Q: The target is a Transposase IS204/IS1001/IS1096/IS1165 zinc-finger domain-containing protein from Coprobacillaceae, possibly a single domain of it.

Target sequence: MNKELLQLFDIKDDDVEFFTVDNKELNYEINIIFKPSRKYCPNCGSIHFINKGNKKRSLVSAPINDKPVKMITYVKRYKCLDCDFSFSDINPIAYDAWSFTRTAIISILNKLKPYNTTYASIARMYGVSSTRIMDIFDTFVRIKKHTLPRVLLIDKFHFFRSTKYKYPSILMNF

Starting minibinder: MSLVERLIKTVARNYGAEESEVEAQPSEFEEGFFFVRLRGKLYIYDYEDDEFWFESEYDLIEQ

The predicted pose of the binder on its target:
């Protein structure tokens, strides 16, 4: 296994059980199986829990030589034998509920700073729709401009945007 | 019963809360992921194989 490749994506070799690289026509696919990381049931603190397979995720990562990279990640899942709670490992390289690696998000935001870069050009580099790039900008730049200093507040504001849609419905009923 | 309604019931039972205290919605960005707000915390769940799998929690900062 070439651990220098993992370092390019800011992935710690110690977190990785196994990985492969597949050079497909339109992208690279990097399959990554992460090592178990949970020590205790997050609900009751028990050490008595069993493996219940993997959670597979498909993440957009930074391109290699202008060719898009898809990371297919696997984290362990568990069932607690003491409280029956179902839980999984935290994915070391992704934000929860995002289909991008953390480093890909940071790279996209940095590319949006130059005056010559468009959503469409970045979308082509990463192999995604322009809508996905606009969503990243709206989430991470707009909250930052309002001087909110906390990542948890940013995640809360973005993930509950549905309360925002209530206001347009109310305004339609003047 | 929708998946959101099932998740609300599951979370309310787990924490001894009323269902009306629990807010939940699917993620707009990754299929199968759900966000739950309860008592100043944000919980992340995913749905697969007819089950909700807890992933993480965060303390929300009151403003």
């Amino acid at each position: 296994m070439n651990k220098e490749l993992l370092q390019l994506f800011d992935i710690k070799d110690d977190d990785v059980e196994f990985f492969t690289v597949d050079n497909k026509e339109l992208n690279y696919e990097i399959n990554i199986i992460f090592k178990p990381s949970r020590k205790y049931c997050p609900n009751c603190g028990s050490i008595h829990f069993i493996n219940k397979g993997n959670k597979k995720r498909s993440l957009v990562s930074a391109p290699i030589n202008d060719k898009p990279v898809k990371m297919i990640t696997y984290v362990k899942r568990y069932k607690c034998l003491d409280c029956d709670f179902s839980f999984s490992d935290i994915n070391p390289i992704a934000y929860d509920a995002w289909s991008f690696t953390r480093t890909a998000i940071i790279s996209i935001l940095n590319k949006l700073k130059p005056y010559n870069t468009t959503y469409a050009s970045i979308a082509r580099m990463y192999g995604v729709s322009s809508t996905r790039i606009m969503d990243i900008f709206d989430t991470f730049v707009r909250i930052k401009k309002h001087t909110l200093p906390r990542v948890l507040l940013i995640d809360k504001f973005h993930f509950f945007r549905s309360t925002k849609y209530k206001y347009p419905s109310i305004l339609m009923n003047f | 019963m929708s998946l959101v309604e099932r998740l609300i019931k599951t979370v309310a039972r787990n924490y001894g809360a009323e269902e009306s205290e629990v807010e939940a919605q699917p993620s707009e960005f990754e299929e199968g992921f759900f966000f739950v707000r309860l008592r100043g915390k944000l919980y992340i769940y995913d749905y697969e194989d007819d089950e909700f799998w807890f992933e993480s929690e965060y303390d929300l900062i009151e403003q």

A: All structures and binding effects here are computed predictions, not measurements.

Q: What does R to H at position 37, in the binder's second strand, do?

A: Predicted binding is much weaker. Arginine lies against the target's F160, whereas the histidine variant has no reliable placement. The shorter side chain may lack the reach to cover that ring.

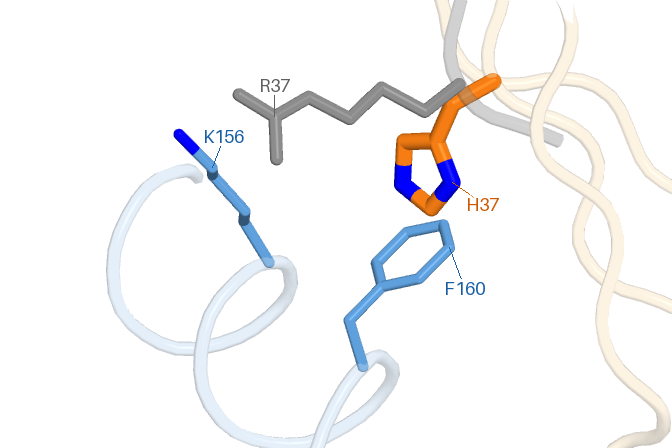
R to H at position 37 is overlaid on the earlier pose near target K156 and F160, with the old side chain gray, the new one orange and target residues blue. The close-ups each come from a single predicted structure, whose polar contacts are dashed; a bond that most other predictions lack is treated as absent in the text.

Q: And F to V at position 33, in the same strand?

A: Predicted binding is about the same. Phenylalanine rests on target K55, R57 and A97, while the smaller valine only grazes K55 and A97. The binder shifts, losing some polar links but gaining packing, including its W53 against target F87, which may compensate.

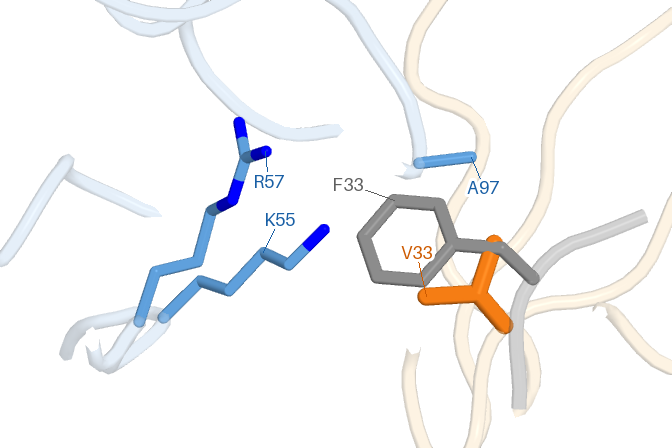
F to V at position 33 is shown with target K55, R57 and A97.

Q: What about W to F at position 53, in the fourth strand?

A: This makes predicted binding far weaker. Tryptophan sits against target K52, R77 and S86, and with phenylalanine the model finds no dependable arrangement. The broad double ring probably covers those long basic side chains better than a single ring can.

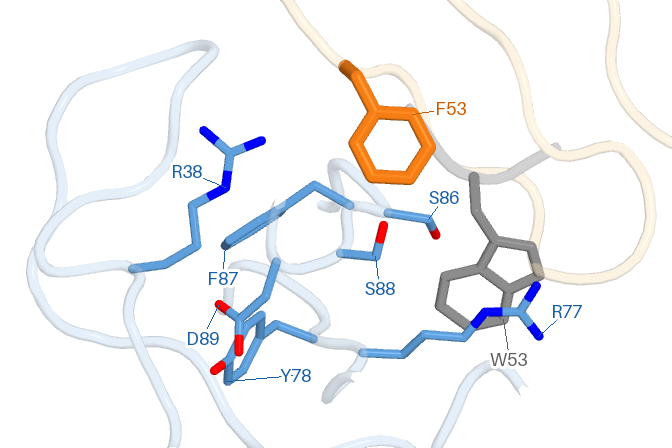
W to F at position 53 is overlaid on the earlier pose near target R77, S86 and F87.

Q: How does R to D at position 37 fare?

A: Predicted binding is far weaker, and the pose becomes uncertain. Like histidine, aspartate is shorter than arginine and lacks its dependable positive charge. Either property could matter beside target F160.

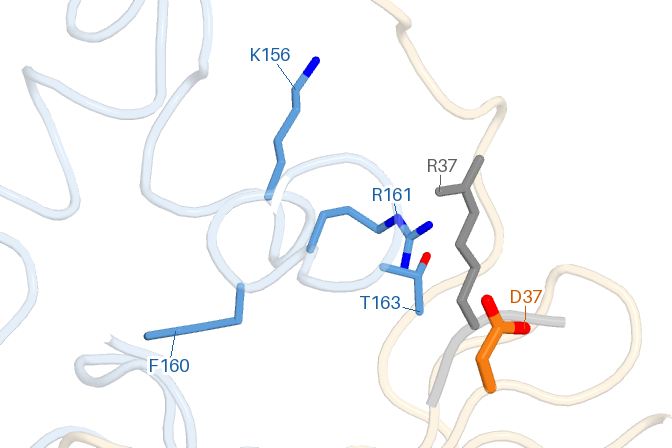
R to D at position 37 is shown with target K156, F160 and R161.

Q: What follows from F to M at position 29, in a loop?

A: There is little change in predicted binding. Methionine keeps the contact with target W98, though the packing against target D135 and the backbone hydrogen bond to target S99 are lost. A flexible hydrophobic side chain seems sufficient beside that tryptophan.

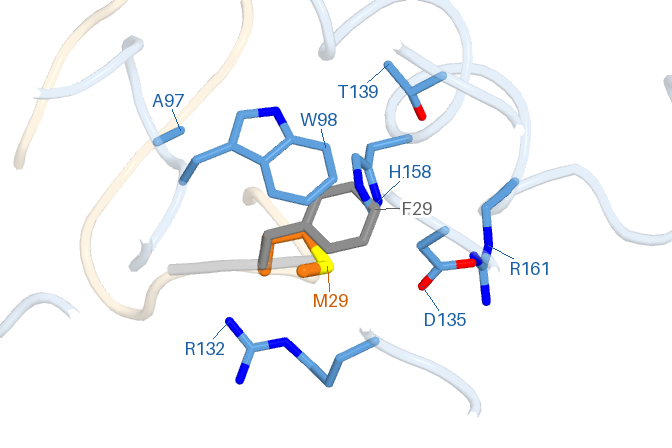
F to M at position 29 is shown with target W98 and D135.

Q: And I to Y at position 44, in the third strand?

A: Much weaker binding is predicted. Isoleucine fits against target D96, but the tyrosine variant cannot be placed with confidence. The large ring may crowd a spot suited to a compact side chain.

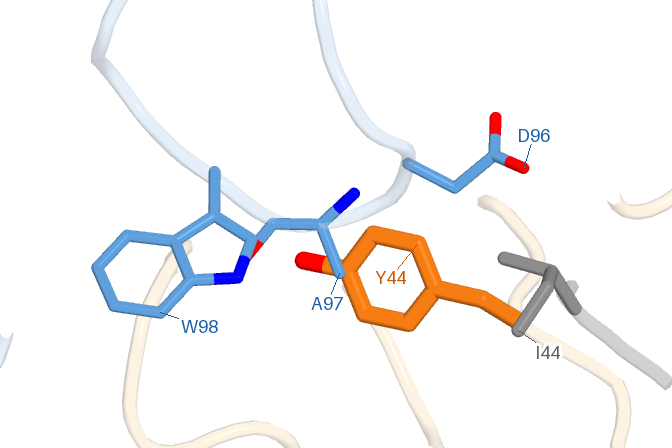
I to Y at position 44 is overlaid on the earlier pose near target D96, A97 and W98.

Q: What does F to Y at position 35, in the second strand, do?

A: Predicted binding becomes far weaker, with no trustworthy pose. Phenylalanine nestles among target A97, F159 and F160. Tyrosine adds only a hydroxyl, which may find no room on the end of a rigid ring there.

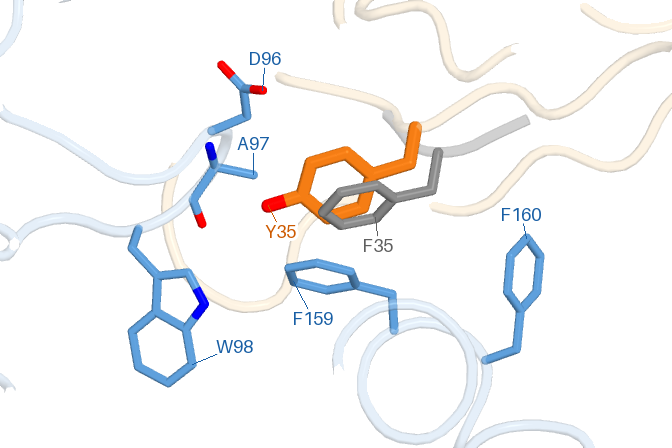
F to Y at position 35 is overlaid on the earlier pose near target A97, F159 and F160.

Q: And F to Q at position 35?

A: Predicted binding holds about level. Glutamine makes no lasting target contact, and the shifted binder loses the hydrogen bond from its S27 to the backbone of target A97. The ring's contacts thus look dispensable, and tyrosine's problem is more plausibly fit than polarity alone. The working design is still the starting sequence.

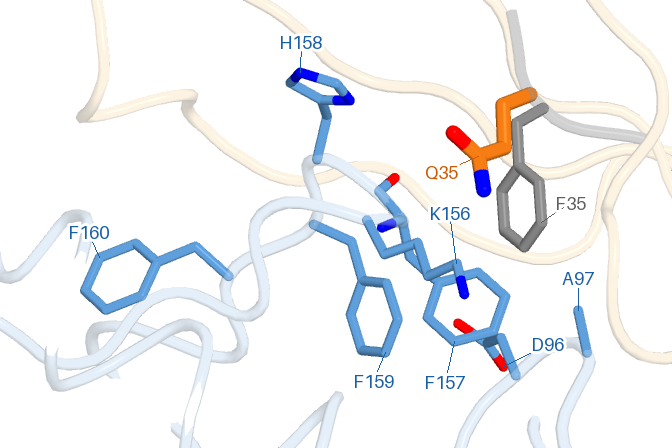
F to Q at position 35 is shown with target A97, F159 and F160.

Q: What happens with E to T at position 51, in the fourth strand?

A: Predicted binding is much weaker. Glutamate forms a salt bridge with target K79 and a hydrogen bond with target S86. Short, neutral threonine cannot supply that salt bridge, which may be why the variant has no well-defined pose.

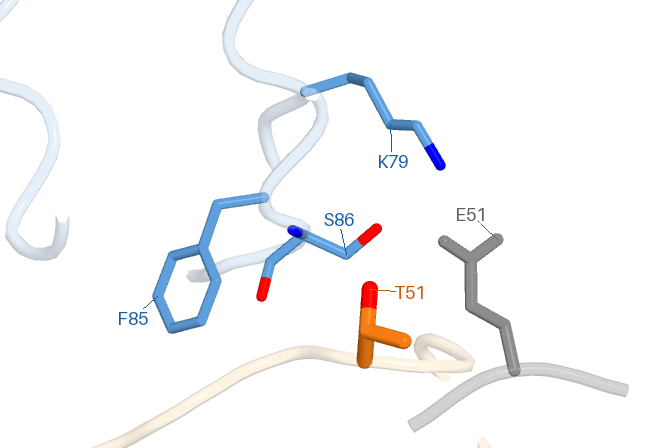
E to T at position 51 is overlaid on the earlier pose near target K79, F85 and S86.

Q: How about F to H at position 54, along that strand?

A: The prediction is far weaker binding, with the placement in doubt. Phenylalanine lies against target P42, F85 and F87, while its backbone pairs with target S86 and S88. Smaller, polar histidine probably suits this hydrophobic patch poorly.

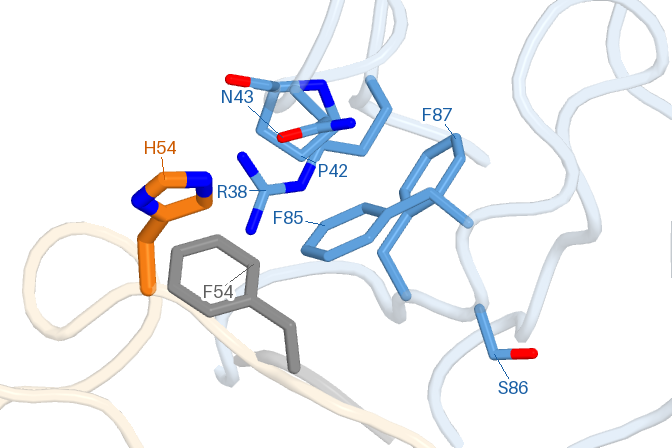
F to H at position 54 is overlaid on the earlier pose near target P42, F85 and F87.

Q: And F to Y at position 54?

A: Predicted binding is again far weaker, and no convincing complex emerges. Tyrosine keeps the ring but, like histidine, brings a polar group to target P42, F85 and F87. The patch appears to prefer a wholly nonpolar partner.

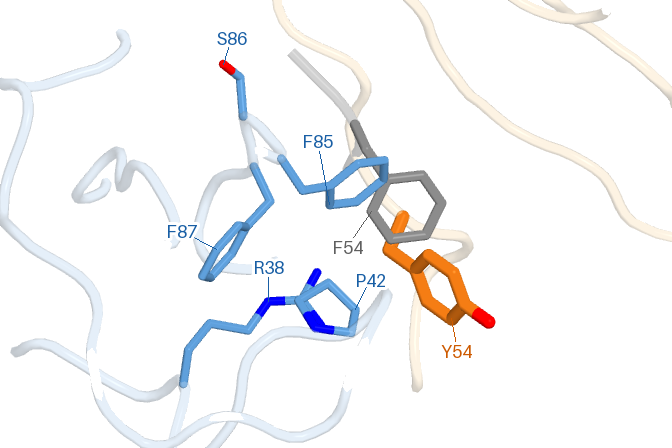
F to Y at position 54 is overlaid on the earlier pose near target P42, F85 and F87.

Q: What does Y to L at position 58, in the same strand, do?

A: It leaves predicted binding much weaker. Tyrosine hydrogen-bonds to target D96, which leucine's side chain cannot do. The variant's pose is unreliable, so the loss of the bond cannot be separated from the loss of the ring.

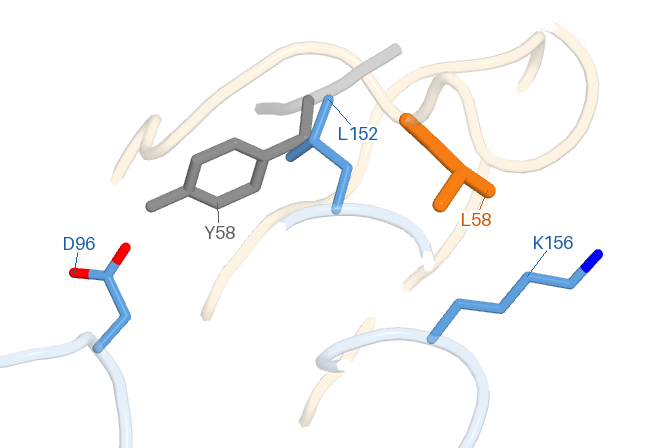
Y to L at position 58 is overlaid on the earlier pose near target D96, L152 and K156.

Q: And I to V at position 61, in the binder's tail?

A: Predicted binding is essentially unchanged. Isoleucine has no steady target contact, and valine merely brushes target S169, while a shift brings binder Y58 against target I170. Trimming a peripheral side chain apparently matters little.

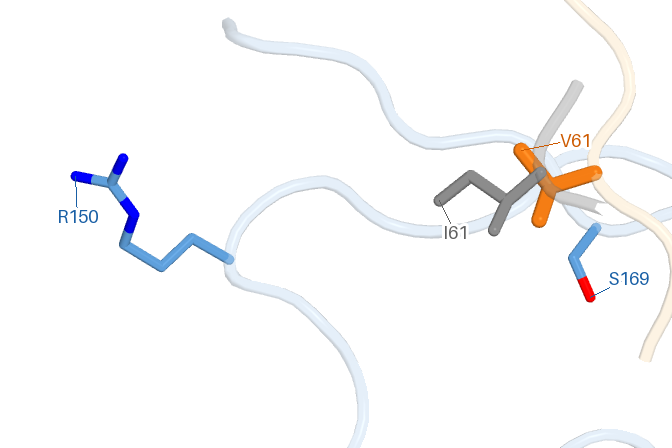
I to V at position 61 is shown with target R150 and S169.

Q: What about E to K at position 28, in a loop?

A: Predicted binding is stronger, and this variant becomes the working design. Neither side chain touches the target consistently, so direct contacts do not explain it. As the pose shifts, binder N14 meets target F85 and binder W53 meets target F87, while binder F35 leaves target F159. Reversing a charge in this acidic loop may favor that arrangement.

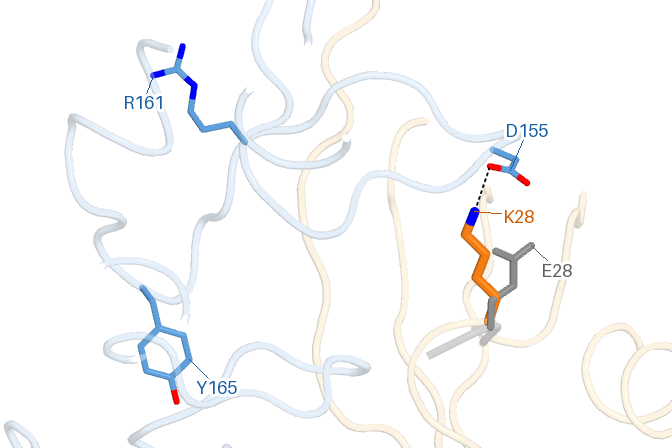
E to K at position 28 is shown with target D155, R161 and Y165.

Q: How does I to E at position 61 fare on that design?

A: Stronger binding is predicted, so this change joins K28 in the working design. Isoleucine now skims target R150 and R161, and glutamate makes no steady contact in the shifted pose. Longer-range attraction to those arginines is possible, but the contacts leave the gain unexplained.

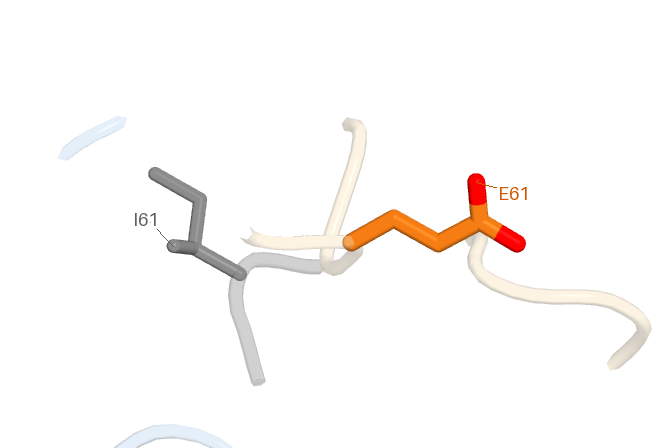
I to E at position 61 is shown with the old binder overlaid on the new pose and no target residue close enough to draw.

Q: And E to Q at position 62, next along the tail?

A: Predicted binding stays about where it is. Glutamate only just reaches target R150, and neutral glutamine loses that touch. So light a contact seems to contribute little, and E62 stays.

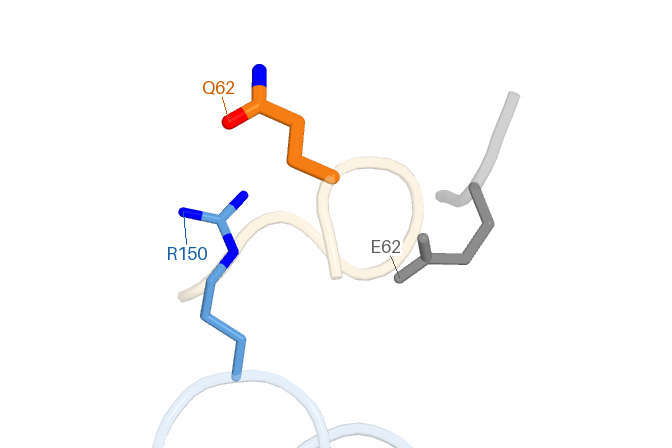
E to Q at position 62 is shown near target R150, with the old binder overlaid on the new pose.

Q: What does N to F at position 14, in the helix, do?

A: It makes no real difference to predicted binding. Asparagine grazes target F85, and phenylalanine settles against it. The shifted binder also reaches target N173 and F174 through its Q25, and target M172 through its F35. Added contacts need not bring a gain, and N14 stays.

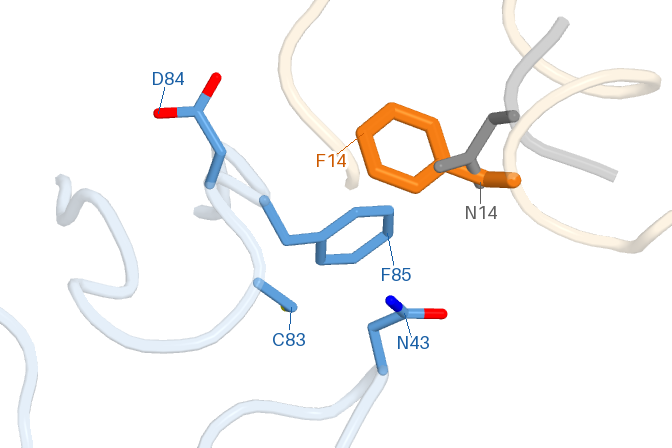
N to F at position 14 is shown with target N43, D84 and F85.

Q: And E to H at position 55, in the fourth strand?

A: Predicted binding is far weaker. Glutamate hydrogen-bonds to target S88 and, through its backbone, to target R38. With histidine the binder takes a different pose, and this residue only brushes target D96, D155 and H158. Losing those bonds may unseat the strand.

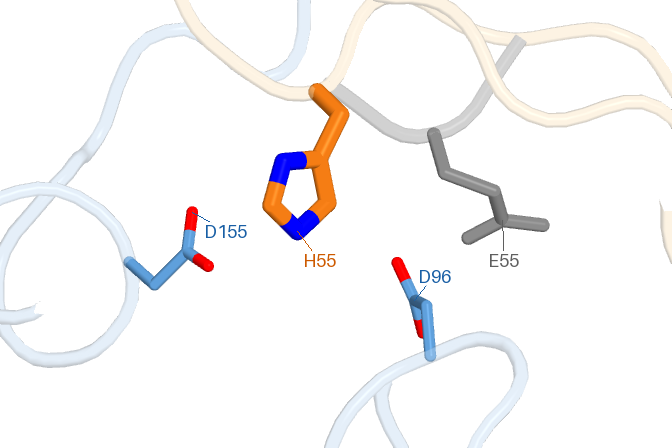
E to H at position 55 is shown near target D96 and D155, with the old binder overlaid on the new pose.

Q: Which design comes out best?

A: The one with E to K at position 28 and I to E at position 61. Its predicted binding is far stronger than the starting design's, and its interface is modelled with confidence.

Final sequence: MSLVERLIKTVARNYGAEESEVEAQPSKFEEGFFFVRLRGKLYIYDYEDDEFWFESEYDLEEQ

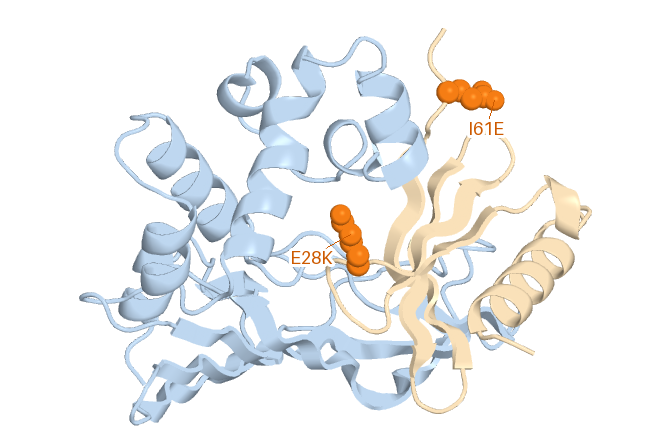
The final complex has the target in pale blue, the binder in pale orange and the changed side chains, K28 and E61, as orange spheres.

Q: What does this target want from a binder?

A: The predictions favor a fourth strand that pairs with target S86 and S88. Along it they favor acidic E51 for target K79, broad W53 over target K52 and R77, nonpolar F54 against target P42, F85 and F87, and E55 hydrogen-bonding to target S88. Binder D46 and E48 form salt bridges with target K55 and R77, as binder E30 does with target R57, though no variant tests them.

Binder positions 29 and 33 tolerate other hydrophobic side chains, and 35 accepts glutamine. Lysine at 28 and glutamate at 61 are favored despite lacking steady contacts. The predictions argue against polar rings at 54, a smaller ring at 53, tyrosine at 35 or 44, and giving up the acids at 51 or 55. They also favor keeping binder R37 and Y58, although neither shows a steady contact in the final interface.